# A minibinder and its mutants against a Cytophagales DUF4440 protein

The starting design is a 70-residue minibinder that lays two helices across the strands of its target, a DUF4440 domain-containing protein from Cytophagales.

Starting design: MTEREKVLEDIKQFLRIWHSEASEIEPGRQFLEELVVPGARDINENSNEANGYEPDDLDDFIEELLAEPF

Target: MKKTLPPFLVISLISLLSPFYSLAQYGTESAADEKLIRALRLQSNEAIQARDLTGFGKTMRADIEVTRGSGPHVSGRDSVLASVSVQFRDKSFLGYVRMTDSVRVSTSAPLAAEQGHWVGRFQRPDGIQTLTGVYLAMWQKDSEGWRIRSELFVSLACSGSAACGK

Co-folded model of the target and the binder:
């Protein structure tokens, strides 16, 4: 004969598991947030490779701020996409790849810091110009998920073409 | 403006943007001080190491920035 558990025993078992499940879910969510941000960075790289302006924009907040050495500071997703659109039509542009080195998810705010390296490549008459550098990206989470709030790109090296002396 | 000066100005501009935004978010101030500032220092150190640059004024800039009212 199966005995049914009394209702209060079922509630007690749920109560005992709820704090443990919440703690485990919290730790899993922090690790899951880092994994999701790394995946979104990969999706951003894939959008650049595919010249997919819409897909590239999905990783950015509307109020994104981009600081870079290759041109003026850019405020707003629409302005960033306008700039990227011009670059996607440049036949010398071979691509950018951003490689995540670390992601630190805040425990007190829906914010995260991503640090990484980047490579940019351009076809020049005398060879492939390769630029490399580092970046810092700040991510923010809202009801629509993680998106980039701001980025800093710094170039460290240029090789492969006389264009590097320009 | 030299390449060194341009990099340093870009880092400073990035920090000013976050300082301005941190005034509206209490966890944003903590995030600035604990994650953004150290990250900006790491970027600058990478640039200095890659180019053999002498120490710069970034630490003085950060000290002054953080002393400003949010």
């Amino acid at each position: 004969m199966k005995k049914t558990l009394p209702p209060f025993l079922v509630i007690s078992l749920i109560s005992l598991l709820s704090p443990f499940y919440s703690l485990a879910q919290y730790g899993t969510e922090s690790a899951a947030d880092e994994k999701l941000i790394r995946a979104l960075r990969l999706q951003s790289n894939e959008a650049i490779q595919a010249r997919d302006l819409t897909g590239f924009g999905k990783t950015m907040r509307a109020d994104i701020e981009v600081t870079r050495g290759s041109g003026p500071h850019v405020s707003g997703r629409d302005s960033v996409l306008a700039s990227v659109s011009v670059q996607f039509r440049d036949k010398s542009f071979l691509g950018y790849v951003r490689m995540t080195d670390s992601v630190r998810v805040s425990t007190s705010a829906p914010l995260a810091a991503e640090q990484g390296h980047w490579v940019g490549r351009f076809q020049r008459p005398d060879g492939i110009q390769t630029l490399t550098g580092v970046y810092l990206a700040m991510w923010q989470k809202d009801s629509e998920g993680w998106r980039i709030r701001s980025e800093l790109f710094v170039s460290l090296a240029c090789s492969g073409s006389a264009a590097c002396g320009k | 403006m030299t390449e060194r000066e341009k990099v340093l100005e870009d880092i400073k501009q990035f920090l000013r943007i976050w300082h301005s935004e941190a005034s509206e978010i209490e966890p944003g101030r903590q995030f600035l001080e604990e994650l953004v500032v150290p990250g900006a220092r790491d970027i600058n150190e990478n640039s200095n190491e890659a180019n053999g640059y002498e120490p710069d004024d970034l630490d003085d800039f950060i000290e002054e920035l953080l002393a400003e009212p949010f």

On binder helix 1, F14 rests against target L136, S150, E151 and L152, W18 hydrogen-bonds to target S150, and E21 forms a salt bridge with target R149. On helix 2, F31 meets target L111, and I43 covers a largely hydrophobic patch around target V134, L136 and V154.

All structures and effects come from comparing predicted interfaces, so none is measured. Each mutant is judged against the parent sequence, the best design at that point, and every replacement is in the binder.

## F14Y/P27H

Predicted binding deteriorates sharply after F14Y/P27H. Y14 keeps the neighbors of the phenylalanine and adds a hydrogen bond to target S150, while loop residue H27 meets target A109. The binder shifts, however, and helix 2 loses contacts. The hydroxyl may be hard to accommodate, though either replacement could be responsible.

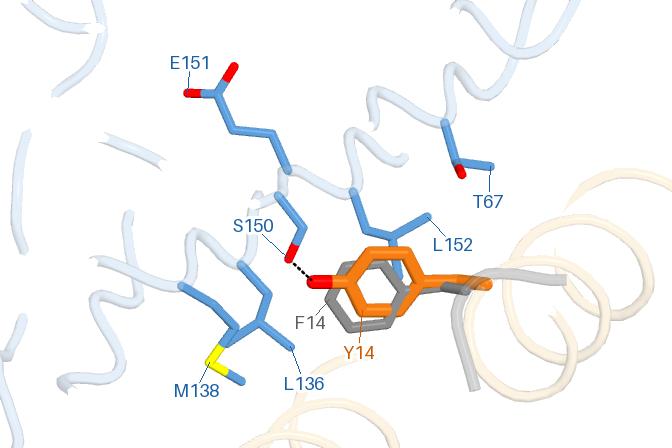
F14Y, with the old side chain in gray, the new one in orange and target residues including L136, S150 and L152 in blue. The close-ups each come from a single predicted structure, whose polar contacts are dashed; the discussion ignores those that don't recur across predictions.

## V7L

According to the structural model, V7L greatly decreases binding. Both side chains reach target V154 from helix 1, and binder I17 gains a contact with target H73. The contacts do not explain the drop.

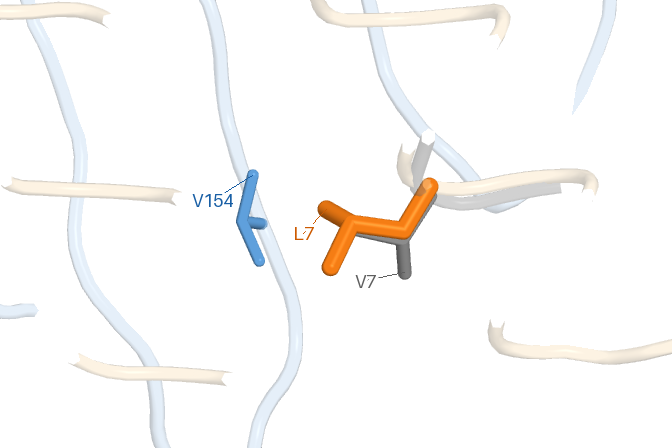
V7L beside target V154.

## S47Y

S47Y makes the design a stronger binder in the prediction. The serine on helix 2 only grazes target V154 and L156, whereas the tyrosine lies against both, probably burying more of their hydrophobic surface. S47Y enters the parent sequence.

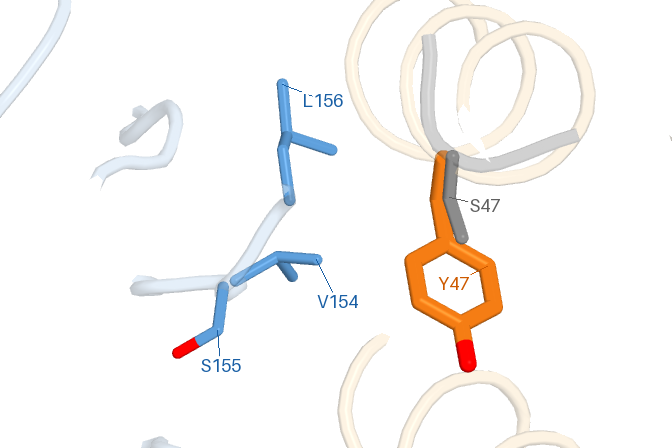
S47Y with target V154, S155 and L156.

## W18F

W18F is expected to lower affinity. Phenylalanine touches target L111 and M138 but gives up target R149 and S150. It lacks the indole NH, and losing the hydrogen bond to S150 without a substitute may be the cost here.

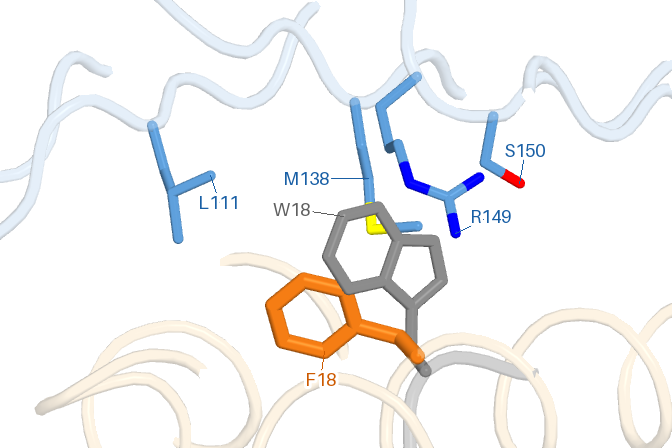
W18F among target L111, M138, R149 and S150.

## G39S/D42S

Relative to the parent sequence, G39S/D42S is predicted to bind far worse. On helix 2, S39 touches target L136 and takes over the hydrogen bond that D42 makes to target Q115, leaving S42 without a steady partner. Binder W18 also loses its bond to target S150. A side chain at position 39 may disturb the seating of the helices, but its effect is not isolated.

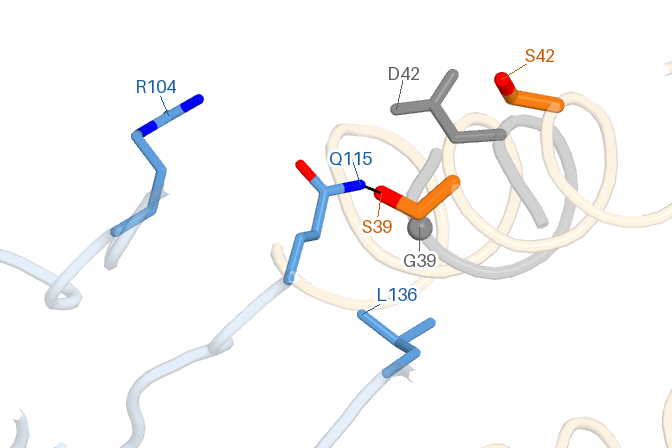
G39S/D42S with target R104, Q115 and L136.

## I11L/E21D

Modelled binding weakens after I11L/E21D. On helix 1, L11 engages target L152 more fully than isoleucine does, and the shorter D21 keeps the salt bridge to target R149. Binder N46 parts from target V134, but the contacts offer no clear cause.

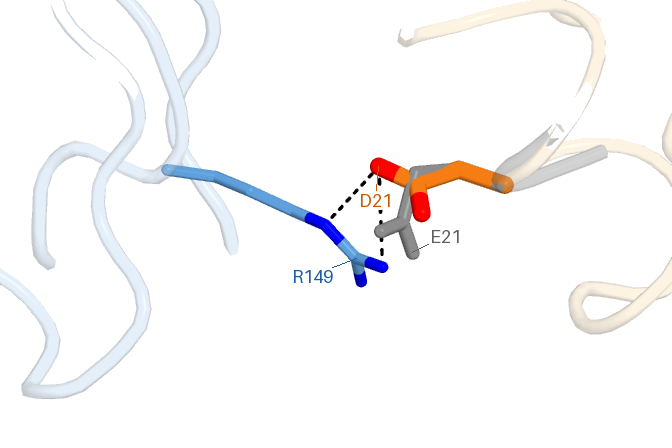
E21D beside target R149.

## D10Y/P38Y

The model indicates that D10Y/P38Y strongly decreases binding. Y10 on helix 1 stays against target T67 but lacks the aspartate's hydrogen bond to the backbone of target G69. On helix 2, P38 brushes target R104, while Y38 finds no lasting contact. Other helix 2 contacts lapse too, so the rings seem to add bulk for little return.

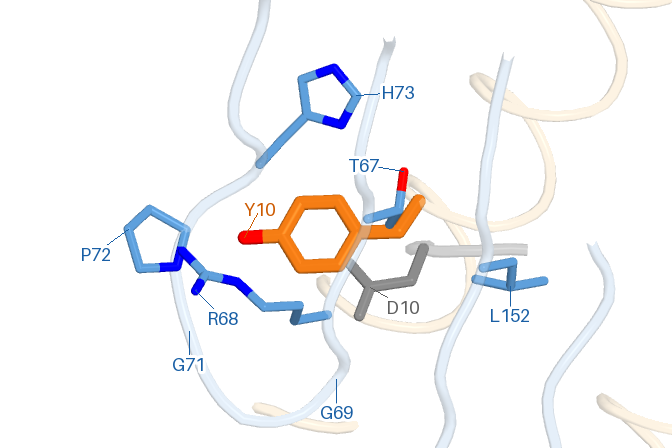
D10Y near target T67, R68, G69 and H73.

## I17N/G39W

I17N/G39W leaves a binder that is predicted to be weaker. N17 on helix 1, like the isoleucine, only skims the target. W39 spreads over target R104, A113, Q115, L136 and their neighbors, where glycine makes little contact. Meanwhile binder W18 loses target R149 and S150, suggesting that the gain on helix 2 comes at the expense of helix 1.

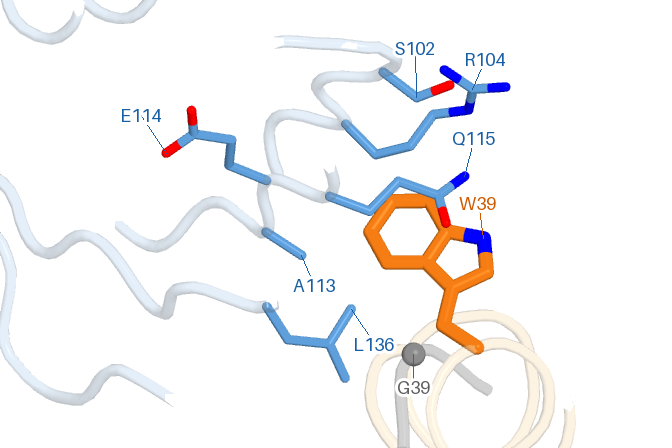
G39W with target S102, R104, A113, E114, Q115 and L136.

## W18Y/F31L

W18Y/F31L is expected to lower affinity substantially. Y18 retains target M138 but loses R149 and the hydrogen bond to S150. L31 keeps target L111 and adds R104. Binder D10 also loses its bond to target G69, so the penalty may be spread across the interface.

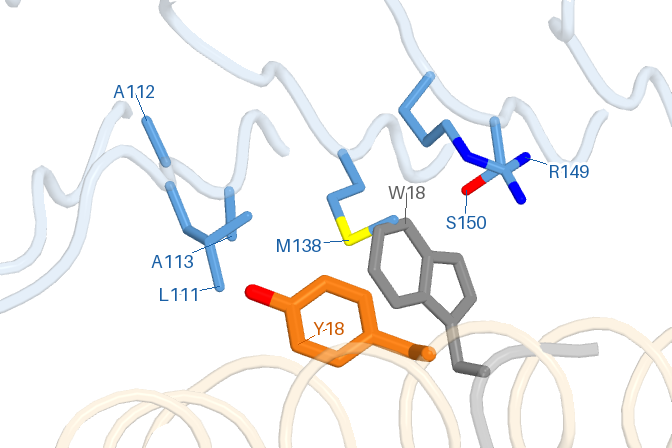
W18Y near target L111, M138, R149 and S150.

## I25F/D42T

Compared with the parent sequence, I25F/D42T is predicted to bind better. In the binder loop, I25 touches only target L111, whereas F25 also reaches A109, P110 and Q140. T42 exchanges the hydrogen bond to target Q115 for simple packing. The broader reach of the ring is a plausible source of the gain, though neither replacement is tested alone. Both are carried forward.

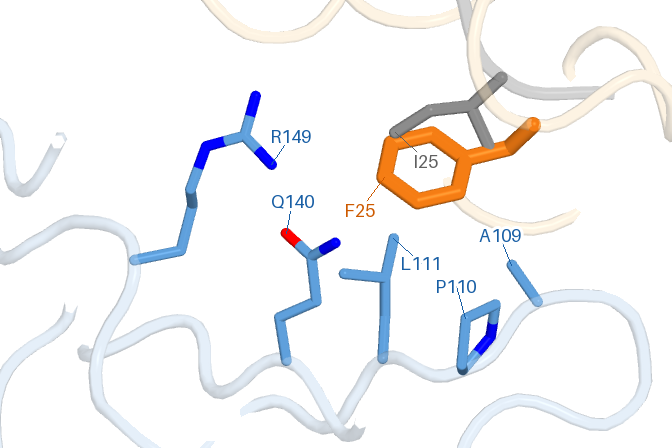
I25F with target A109, P110, L111 and Q140.

## L35S

Computed binding declines after L35S. In the parent sequence, this helix 2 leucine nestles among target S106, L111, A112, A113 and M138, while serine touches only target R104. A small polar group probably underfills this mostly nonpolar site. Binder W18 also loses target R149 and S150.

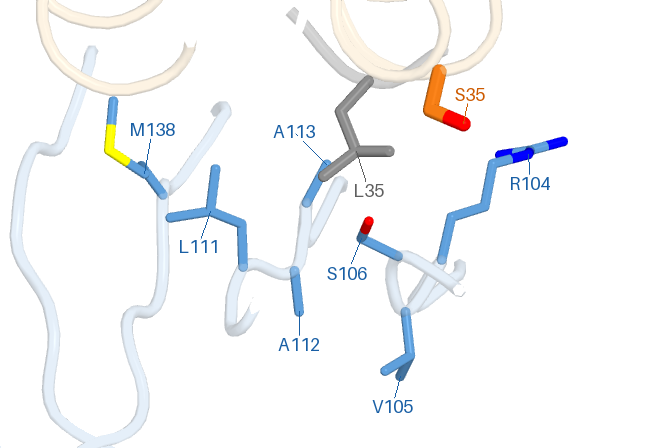
L35S among target R104, S106, L111, A113 and M138.

## E24K/G39Y

In the structural model, E24K/G39Y decreases binding. Reversing the charge on helix 1 removes the salt bridge to target R149, and K24 finds no steady partner. Y39 settles against target A113, Q115 and L136, but the binder shifts and its W18 leaves target R149 and S150. Both charge and crowding may contribute.

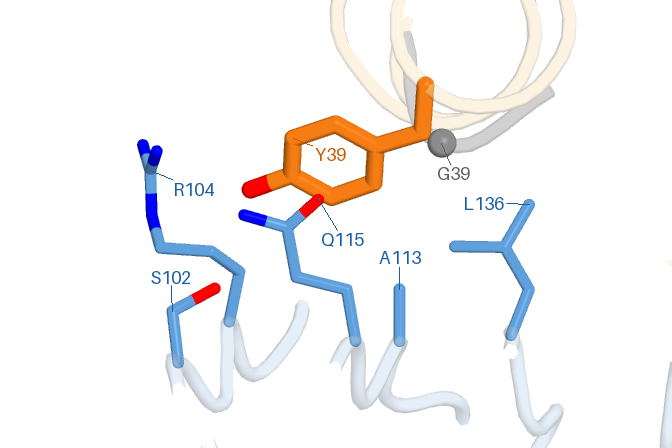
G39Y near target A113, Q115 and L136.

## E34Y/A40F

E34Y/A40F yields a much weaker binder in the prediction. On helix 2, Y34 forfeits the glutamate's hydrogen bond to target T107, and F40 presses on target L136 and L152, where alanine scarcely reaches L136. The binder moves, and its F14 loses target L136, perhaps displaced by the new ring.

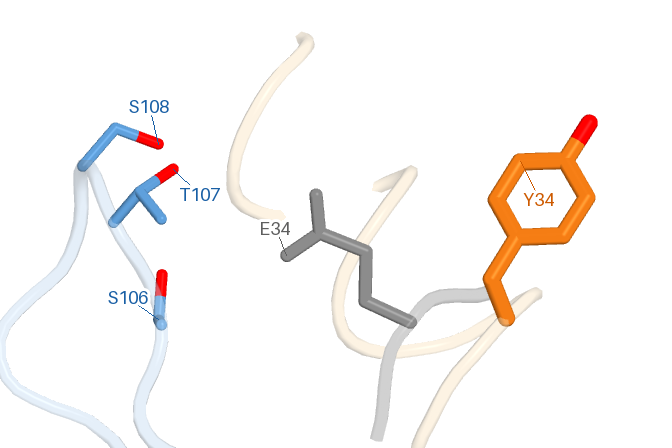
E34Y beside target S106, T107 and S108.

## D10S/L35Y

D10S/L35Y is expected to leave affinity about intact. S10 hydrogen-bonds to the target backbone at R68 instead of G69. Y35 keeps target S106 and A113, trading L111, A112 and M138 for R104 and V105. Each may be a fair substitute, or their effects may cancel. The parent sequence is unchanged.

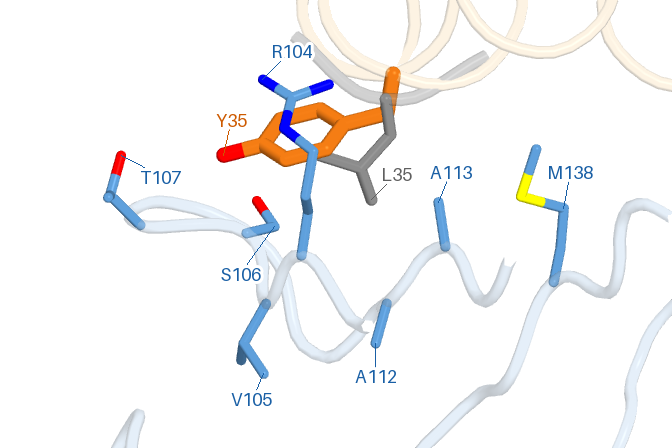
L35Y with target R104, V105, S106 and A113.

## W18V/N46A

Predicted binding improves after W18V/N46A. V18 keeps only target M138, and A46 on helix 2 touches target L156 in place of the asparagine's contact with V134. Binder I11, I17 and E21 gain contacts with target L152, E65 and M138, respectively.

The tryptophan's hydrogen bond is thus dispensable here. A compact valine may let helix 1 settle as phenylalanine and tyrosine cannot, although the gain could equally come from A46. Both replacements join the parent sequence.

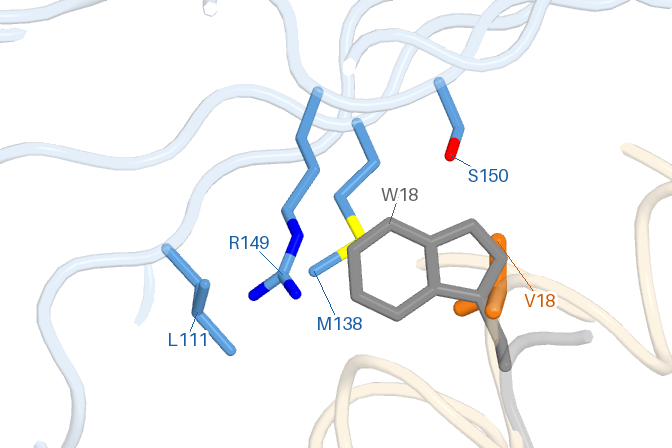
W18V among target L111, M138, R149 and S150.

## E21Y/I43Y

E21Y/I43Y is expected to bind about as well as the parent sequence. Y21 gives up the salt bridge to target R149 and a hydrogen bond to S150, but bonds to the backbone of target D63. Y43 loses target V154 while bonding to the backbone of target G116 and Y135. Gains and losses appear to balance, and the pair is not kept.

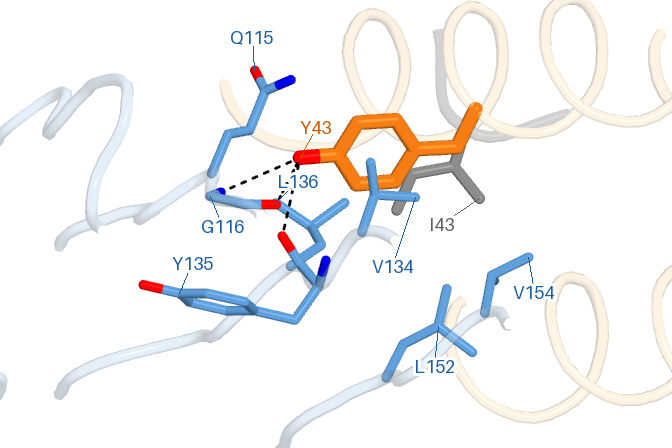
I43Y near target Q115, G116, V134, Y135 and L136.

## I11V

According to the model, I11V leaves binding essentially unaffected. The shorter valine hardly reaches target L152, but binder I43 picks up that residue, which may compensate. The parent sequence retains I11.

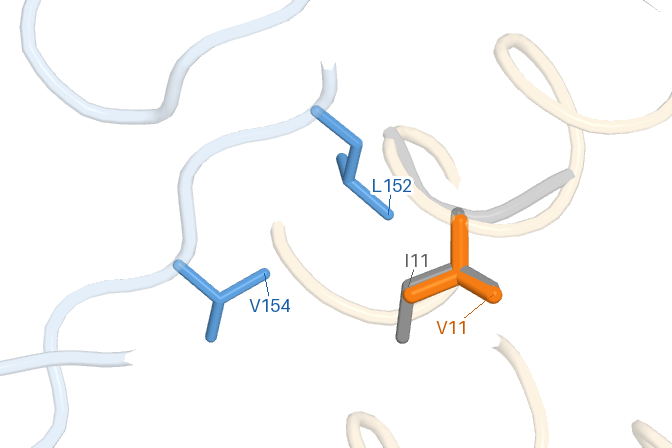
I11V with target L152 and V154.

## I11W/F31W

I11W/F31W is predicted to make a far weaker binder. W11 extends from target L152 to L136 and V154. W31 keeps target L111 and M138 but trades A112 and A113 for S106, and binder F25 loses target A109. One or both indoles may be too large to fit comfortably.

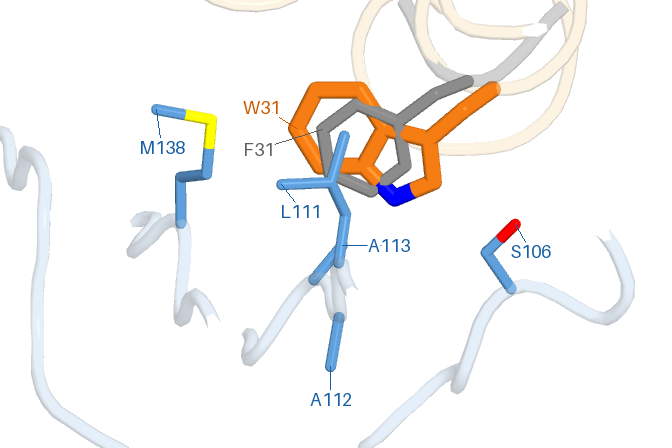
F31W among target S106, L111, A112, A113 and M138.

## W18V/I25F/D42T/N46A/S47Y

The best design overall carries these five replacements. It is predicted to bind far better than the starting design, and its interface is modelled with confidence.

Final design: MTEREKVLEDIKQFLRIVHSEASEFEPGRQFLEELVVPGARTINEAYNEANGYEPDDLDDFIEELLAEPF

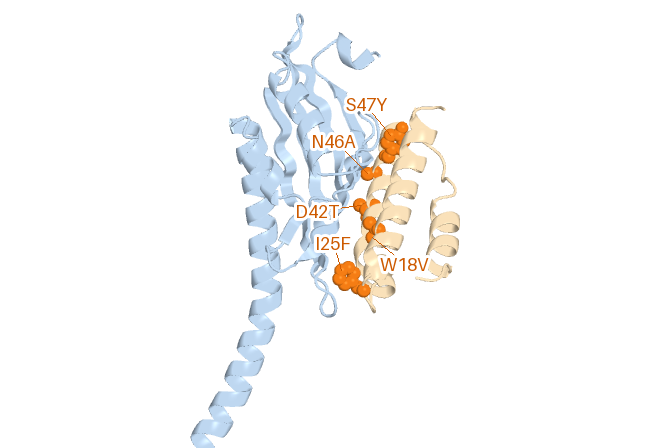
The final complex, with the target in pale blue, the binder in pale orange and the side chains that differ from the start as orange spheres.

## What this target wants from a binder

The predictions favor hydrophobic coverage of the target's strands. Binder F14 and I43 lie around target L136, while F31 and a compact V18 meet target M138, and position 35 suits a sizeable side chain such as leucine. Aromatic rings extend the coverage, with Y47 on target V154 and L156 and F25 on target A109 to L111. Only the benefit of Y47 is isolated, since F25 arrives with T42 and V18 with A46.

The favored design also sets acidic E21 and E24 against target R149, although tyrosine at binder position 21 is tolerated alongside Y43.

The predictions argue against leucine at binder position 7, phenylalanine at 18 and serine at 35. With less certainty, because the evidence comes from paired replacements, they also disfavor replacing G39, lysine at 24, tyrosine at 10, 14 or 18, and larger rings at 11, 31 or 40. Extra local contact often comes with losses elsewhere, so a larger side chain is best judged by how the whole binder sits.